A nanobody against a DUF2383 domain-containing protein

The site on this DUF2383 domain-containing protein posed the problem of gripping a largely polar surface. Its helices and adjoining loop presented acids, amides and backbone groups that water could already satisfy, with a few nonpolar side chains among them.

The target sequence was: METNKTIDALNNLVEINNDRVEGYETALKETDAADLKTLFKNLIGTSQNNLNALSEEVLRLGGEPTASTRITGKFFRAWMDVKAALTGNDRHQILASCEFGEDKALEAYEEALKDSSKFSPEQVTMIREQQTRLRADHDRVRSLRDAAA

The starting nanobody was: EVQVVESGGGLVQPGGSLRLSCAASGFTFPFRRVIVAWYRQAPGNQHERVAIILVGNIAFYRDSVKGRFTISRDNAKNTGYLQMNSLKSEDTAVYYCATILLLTKSSSDVTYYWGQGTQVTVSS

Predicted complex (target, then binder):
Amino acid sequence: METNKTIDALNNLVEINNDRVEGYETALKETDAADLKTLFKNLIGTSQNNLNALSEEVLRLGGEPTASTRITGKFFRAWMDVKAALTGNDRHQILASCEFGEDKALEAYEEALKDSSKFSPEQVTMIREQQTRLRADHDRVRSLRDAAA
Amino acid sequence: EVQVVESGGGLVQPGGSLRLSCAASGFTFPFRRVIVAWYRQAPGNQHERVAIILVGNIAFYRDSVKGRFTISRDNAKNTGYLQMNSLKSEDTAVYYCATILLLTKSSSDVTYYWGQGTQVTVSS
Repeated sequence: METNKTIDALNNLVEINNDRVEGYETALKETDAADLKTLFKNLIGTSQNNLNALSEEVLRLGGEPTASTRITGKFFRAWMDVKAALTGNDRHQILASCEFGEDKALEAYEEALKDSSKFSPEQVTMIREQQTRLRADHDRVRSLRDAAA
Repeated sequence: EVQVVESGGGLVQPGGSLRLSCAASGFTFPFRRVIVAWYRQAPGNQHERVAIILVGNIAFYRDSVKGRFTISRDNAKNTGYLQMNSLKSEDTAVYYCATILLLTKSSSDVTYYWGQGTQVTVSS
């Protein structure tokens, strides 16, 4: 009976990575800057790898990976801010808005790990490894933002 | 009304190929948000999922078909596909397309829409 709670907790992380893929795919189409295109492709790649592992685990547990995204709330506002900054071609603001969205993704992973009793030790290891790679992405975005100041 | 219709089954020799199609209609939202999966059932056996393709075109396969089957989709045509190569006698089954809808984080909200199935027979 705990399996459904585990599936739902994994799907929360699936949703976060769905958001990142959809948001950065949109940003990729709307930027002319070659280095931002490369950055966005790399950020998408991290989430695609995360989705592969999370979805495989959801399927192994007998669940279905969610197609849900966080289209509303603070996460949606972060993507609207990125889109507006792209329209204005404001490199610093684009990267600052991306970094804010990355903060929210990291917070979601931290919240999942606070209640690790829903997960097996192997699942916790997977989630921590994903968190580490997301932190590296966040720090890369922050470094580029600071260089654009 | 959601409708799911499979086609492309038939009789084929071992080592041969078939391509199954899964035509879906009746969704009130973009097909890209629908998960497509192929299941099969041989007489006397339980249903088994052989392939699934997710929103981001991430695909997963049952071990026994990896490298031989490829799932794909055309969201503009509301259609999923299963390319089946290097077919073996143990692939003989009725193949079912499922369109799977889960738009929330809750596993209790999942909905399946099934086709009526298409027969695949691999025999020399």

Residues are numbered sequentially along each chain. All structures and effects were computed predictions, and none was confirmed by experiment. Each design was made from, and compared with, the best one so far, called the parent.

The first design combined R32D and R33V in CDR1, and the modelled interaction became much weaker. Binder R32 had only grazed target E22, and binder R33 target A67, S68 and T69, yet the variant could not be placed reliably. Losing positive charge near an acidic surface may have been responsible.

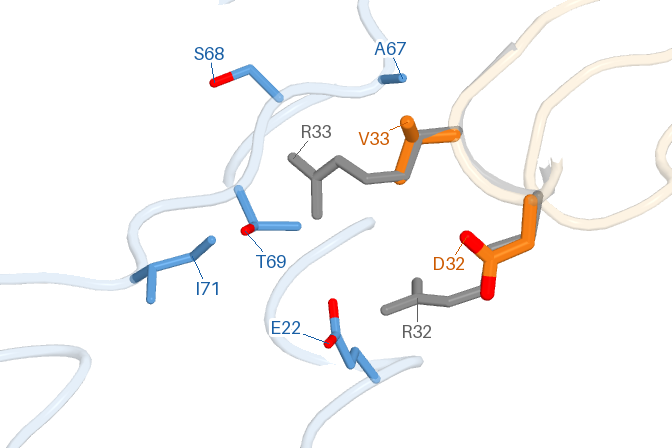
R32D and R33V are laid onto the parent's pose near target E22, A67, S68 and T69, with old side chains gray, new ones orange and target residues blue. Dashes in these pictures mark polar contacts in a single prediction; the text goes by what most predictions agree on, which may be fewer bonds.

T104A in CDR3 weakened the modelled interaction greatly and left the binding arrangement uncertain. The threonine had hydrogen-bonded to target T66 through its backbone, which alanine also possesses, so that contact did not explain the loss.

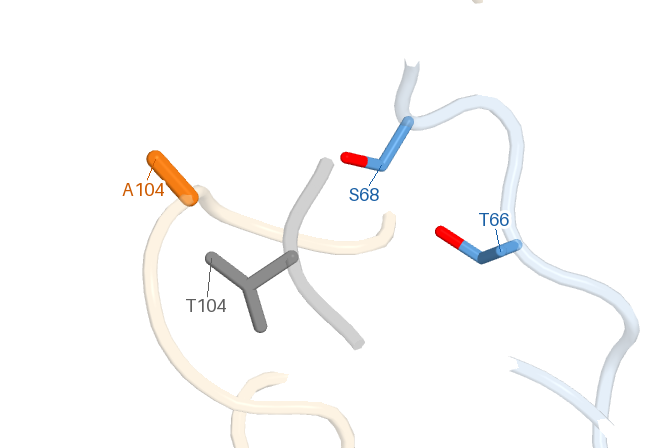
T104A is laid onto the parent's pose beside target T66 and S68.

With L54Y in CDR2 and L102F in CDR3, the modelled interaction was far weaker. Binder L54 had rested against target P65, while binder L102 lay against target E64 and T66 and bonded to that loop through its backbone. No dependable complex emerged, perhaps because one or both rings were too bulky.

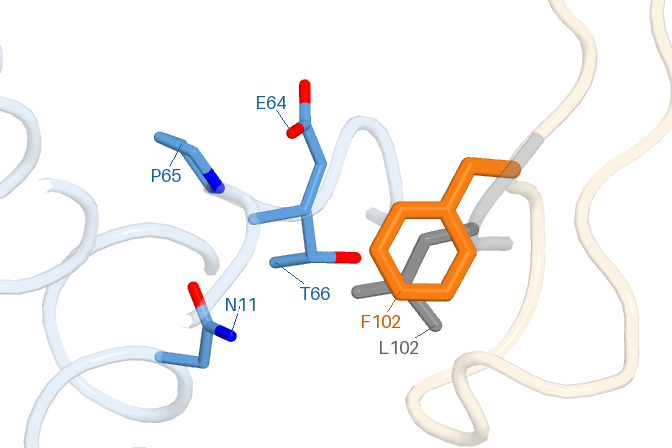
L102F is shown with target N11, E64, P65 and T66.

Pairing G56N in CDR2 with L102A gave a stronger modelled interaction, and this design became the parent. The asparagine brushed target L51, where glycine had made no lasting contact. The alanine gave up leucine's packing but kept the backbone hydrogen bonds to target T66 and A67, although binder L103 lost its bond to target S68. A small side chain may have let the two backbones settle together, but neither edit was tested alone.

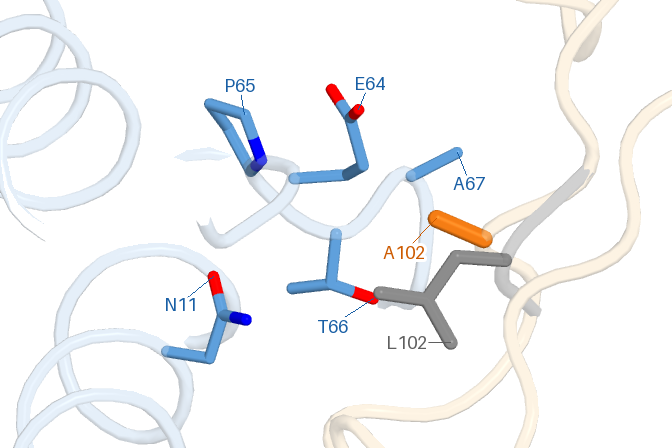
L102A is shown with target N11 and E64 through A67.

I35H in CDR1 and S106R in CDR3 strengthened the modelled interaction, and both were carried forward. Isoleucine had scarcely reached target P65, whereas histidine hydrogen-bonded to its backbone. The arginine, like the serine, only skimmed target D8. The new bond was thus the likelier cause, apparently outweighing the loss of a bond from binder R33 to target A67 and of packing between binder I58 and target L51.

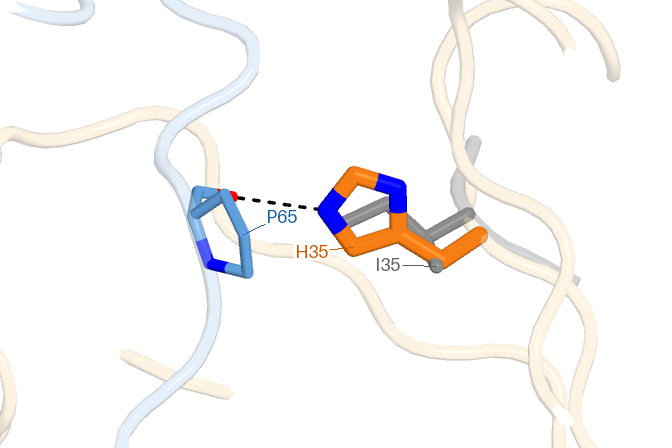
I35H is shown beside target P65.

The CDR3 edits I100F and K105F made the modelled interaction much weaker. Position 100 still lay against target E64, and F105 kept lysine's packing on target N11 and N12 while adding contacts with target D8 and T66 and a backbone bond to N11. These contacts did not account for the result, though covering polar groups with nonpolar rings can be costly.

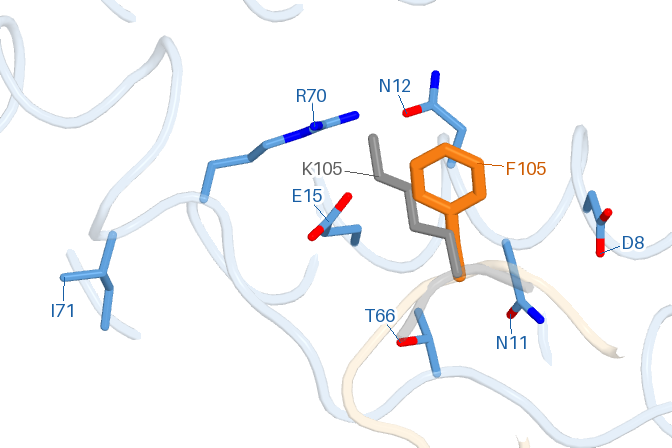
K105F is shown among target D8, N11, N12, E15 and T66.

When A102H and Y112N were introduced in CDR3, the modelled interaction weakened sharply. The histidine kept alanine's backbone bonds, packed against target T66 and bonded to the backbone of target E64. The asparagine, however, lost both the hydrogen bond and the packing that tyrosine had offered E64. That loss, crowding at binder position 102, or both could have been responsible.

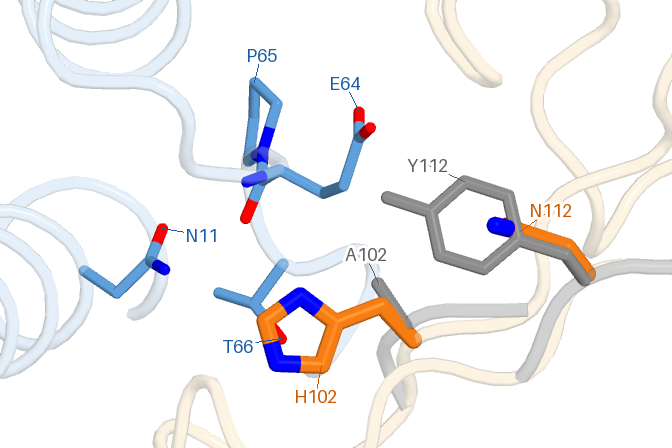
A102H and Y112N are shown with target N11, E64, P65 and T66.

I58L in CDR2 made the modelled interaction stronger and passed into the parent. Isoleucine had packed against target N52, while leucine reached target L51 as well. Since the two are isomers, the gain probably came from shape, with the branch moved outward to meet a nonpolar spot on the helix.

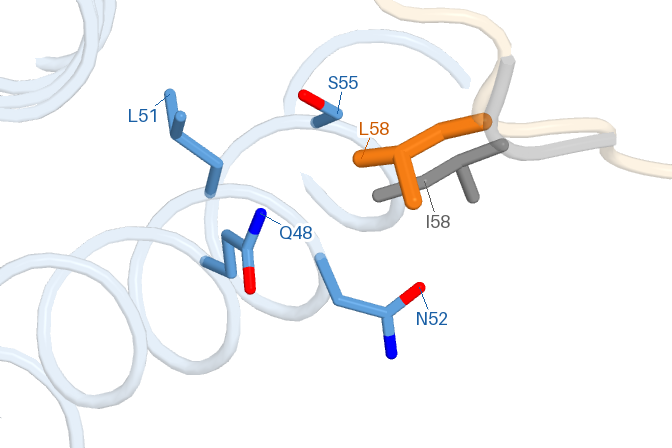
I58L is shown with target Q48, L51, N52 and S55.

L103G and S107N in CDR3 left the modelled interaction about the same, and the parent was kept. The leucine had only skirted the target loop, so glycine presumably had little to lose. The asparagine stayed against target I7 and kept the backbone bond to target D8, trading serine's side-chain bond to D8 for bonds to target N4 and the backbone of target E64.

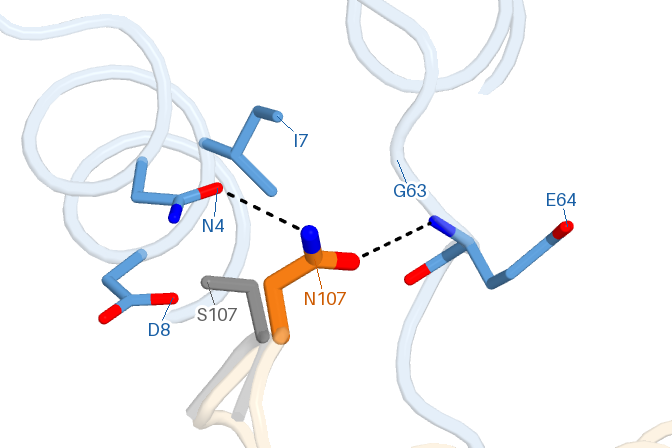
S107N is shown with target N4, I7, D8 and E64.

A much weaker modelled interaction followed V55L in CDR2 together with A102Q. Leucine met target A67 as valine had, and glutamine kept the backbone bonds while adding packing on target E64, P65 and T66. Every design that enlarged binder position 102 had now fared badly, which suggested limited room, although each had carried a second edit.

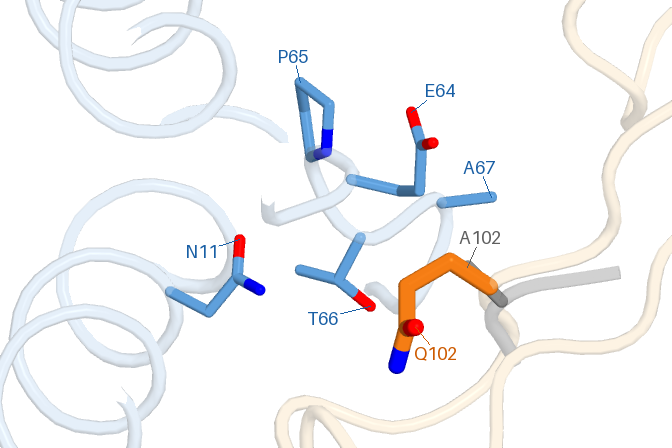
A102Q is shown with target N11 and E64 through A67.

After I52T in CDR2 and T104L, the modelled interaction was essentially unchanged, and neither edit was kept. Position 52 still packed against target L59, position 104 retained its backbone bond to target T66, and binder K105 gained packing on T66. Threonine's hydroxyl therefore seemed dispensable at 104, though why leucine was tolerated when alanine had not been, in an earlier parent, remained unclear.

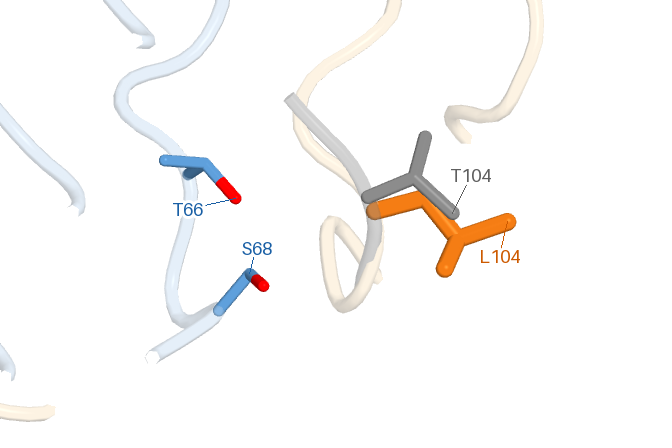
T104L is shown beside target T66 and S68.

R33M with R106H made no appreciable difference to the modelled interaction, so the parent stood. Methionine lost arginine's faint contact with target A67, and histidine remained at the fringe of target D8. Both binder positions appeared peripheral in this parent.

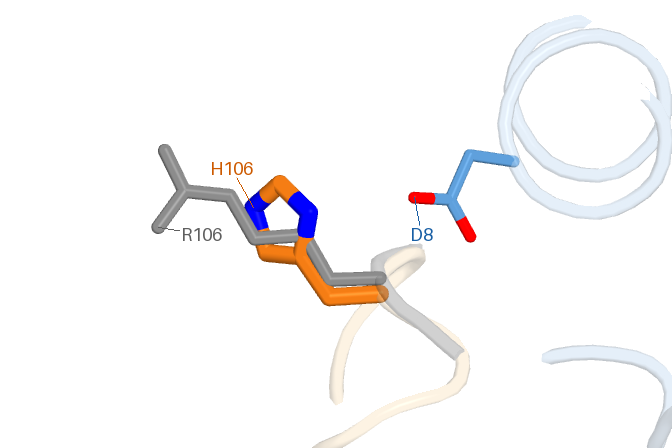
R106H is shown beside target D8.

The design bearing V55A and Y112H held the modelled interaction roughly level and was not adopted. Alanine kept only light contact with target A67. Histidine lost tyrosine's packing on target E64 but preserved the hydrogen bond, suggesting that a polar ring able to reach this acid was sufficient.

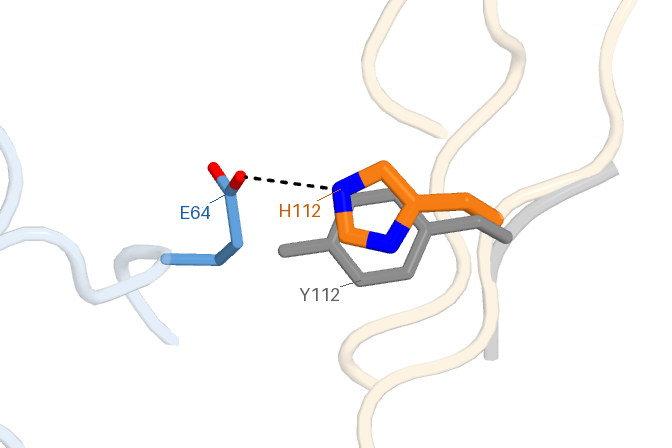
Y112H is shown beside target E64.

F60T in CDR2 and L103Y produced a far weaker modelled interaction. The phenylalanine had spanned target N52, S55, E56 and L59, whereas threonine hardly reached the latter two, and binder L58 also slipped off target L51. The tyrosine gained packing on target A67 and S68 and a backbone bond to S68, which apparently could not replace the lost cover over the helix.

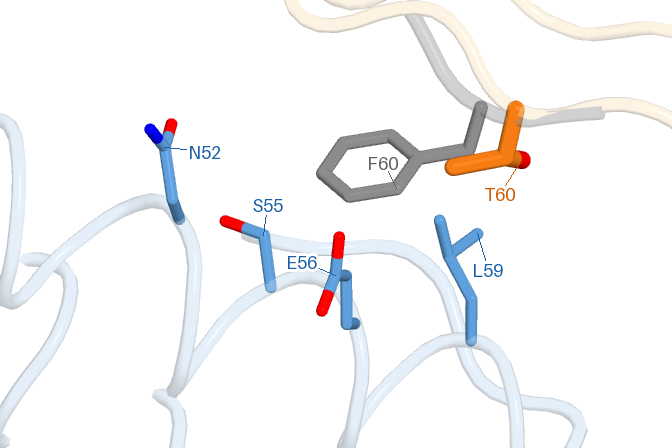
F60T is shown with target N52, S55, E56 and L59.

With I100L and K105G, the modelled interaction got weaker. Leucine still lay against target E64, but glycine surrendered lysine's packing on target N11 and N12, its hydrogen bond to N12 and its salt bridge to target E15. A backbone bond to target T66 shifted from binder T104 to G105. The missing lysine was the more plausible cause.

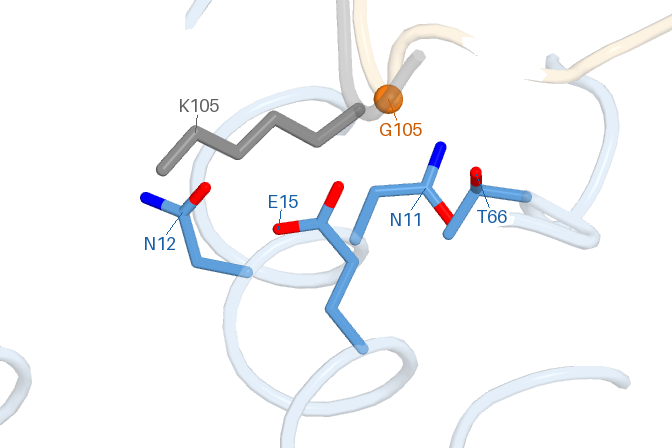
K105G is shown with target N11, N12, E15 and T66.

Y112G alone made the modelled interaction much weaker. It removed both the hydrogen bond and the packing against target E64. Set beside the asparagine and histidine variants, this implied that binder position 112 had to stay engaged with that glutamate.

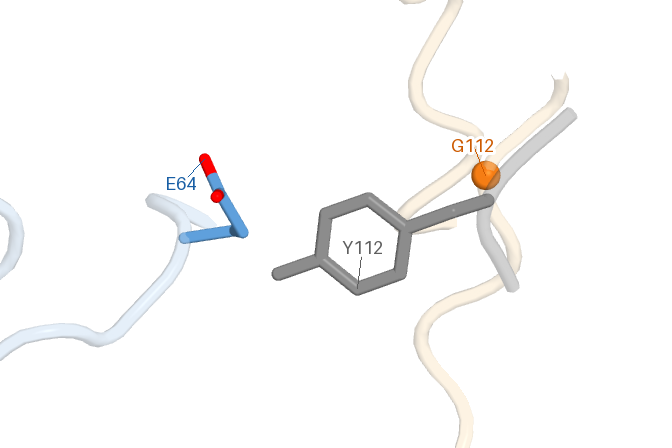
Y112G is shown beside target E64.

Combining F60H with R106H weakened the modelled interaction. H60 covered the same helical residues as phenylalanine and added a hydrogen bond to target E56, but binder K105 lost its salt bridge to target E15. H106 again only grazed target D8 and had been tolerated before, so the more polar ring at position 60 was the likelier liability.

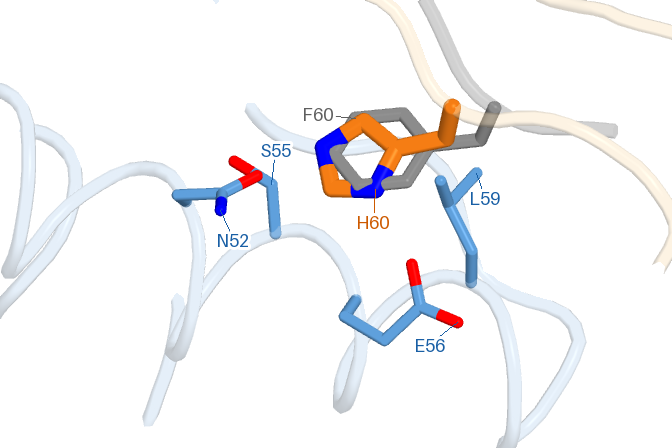
F60H is shown with target N52, S55, E56 and L59.

L58K yielded a weaker modelled interaction. Lysine kept the contact with target N52 but lost that with target L51, supporting the inference that leucine's advantage over both lysine and isoleucine lay in its nonpolar fit against L51.

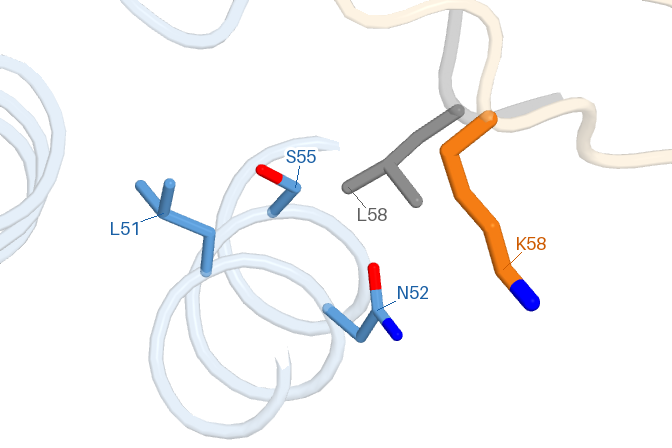
L58K is shown with target L51, N52 and S55.

The best design overall carried I35H, G56N, I58L, L102A and S106R, and its modelled interaction was much stronger than that of the starting nanobody.

Its sequence was: EVQVVESGGGLVQPGGSLRLSCAASGFTFPFRRVHVAWYRQAPGNQHERVAIILVNNLAFYRDSVKGRFTISRDNAKNTGYLQMNSLKSEDTAVYYCATILALTKRSSDVTYYWGQGTQVTVSS

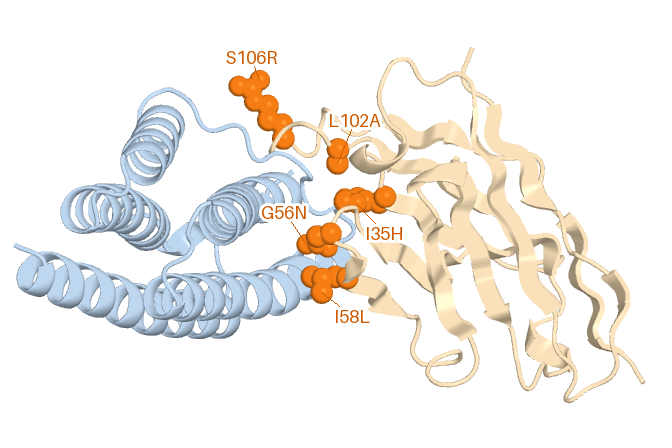
The whole final complex is shown with the target pale blue, the binder pale orange and the side chains that differ from the start as orange spheres.

The predictions favored a binder that met each part of the site with different chemistry. Against the target helix running through L51 and L59, they preferred nonpolar cover from leucine at binder position 58 and phenylalanine at 60. Along the target loop, they favored hydrogen bonds from binder H35 to the backbone of target P65, and from the binder backbone at 102 and 104, with a small side chain at 102. Target E64 was best surrounded by a salt bridge from framework R49, packing from binder I100 and V110, and a hydrogen-bonding ring at 112. Binder K105 suited target N12 and E15, while a small polar residue at 107 served target D8.

The changes to avoid, several seen only in paired edits, were bulk at binder position 102, a short side chain at 112, polar replacements at 58 or 60, alanine at 104 and removal of K105. Added contacts alone were no assurance of a stronger modelled interaction.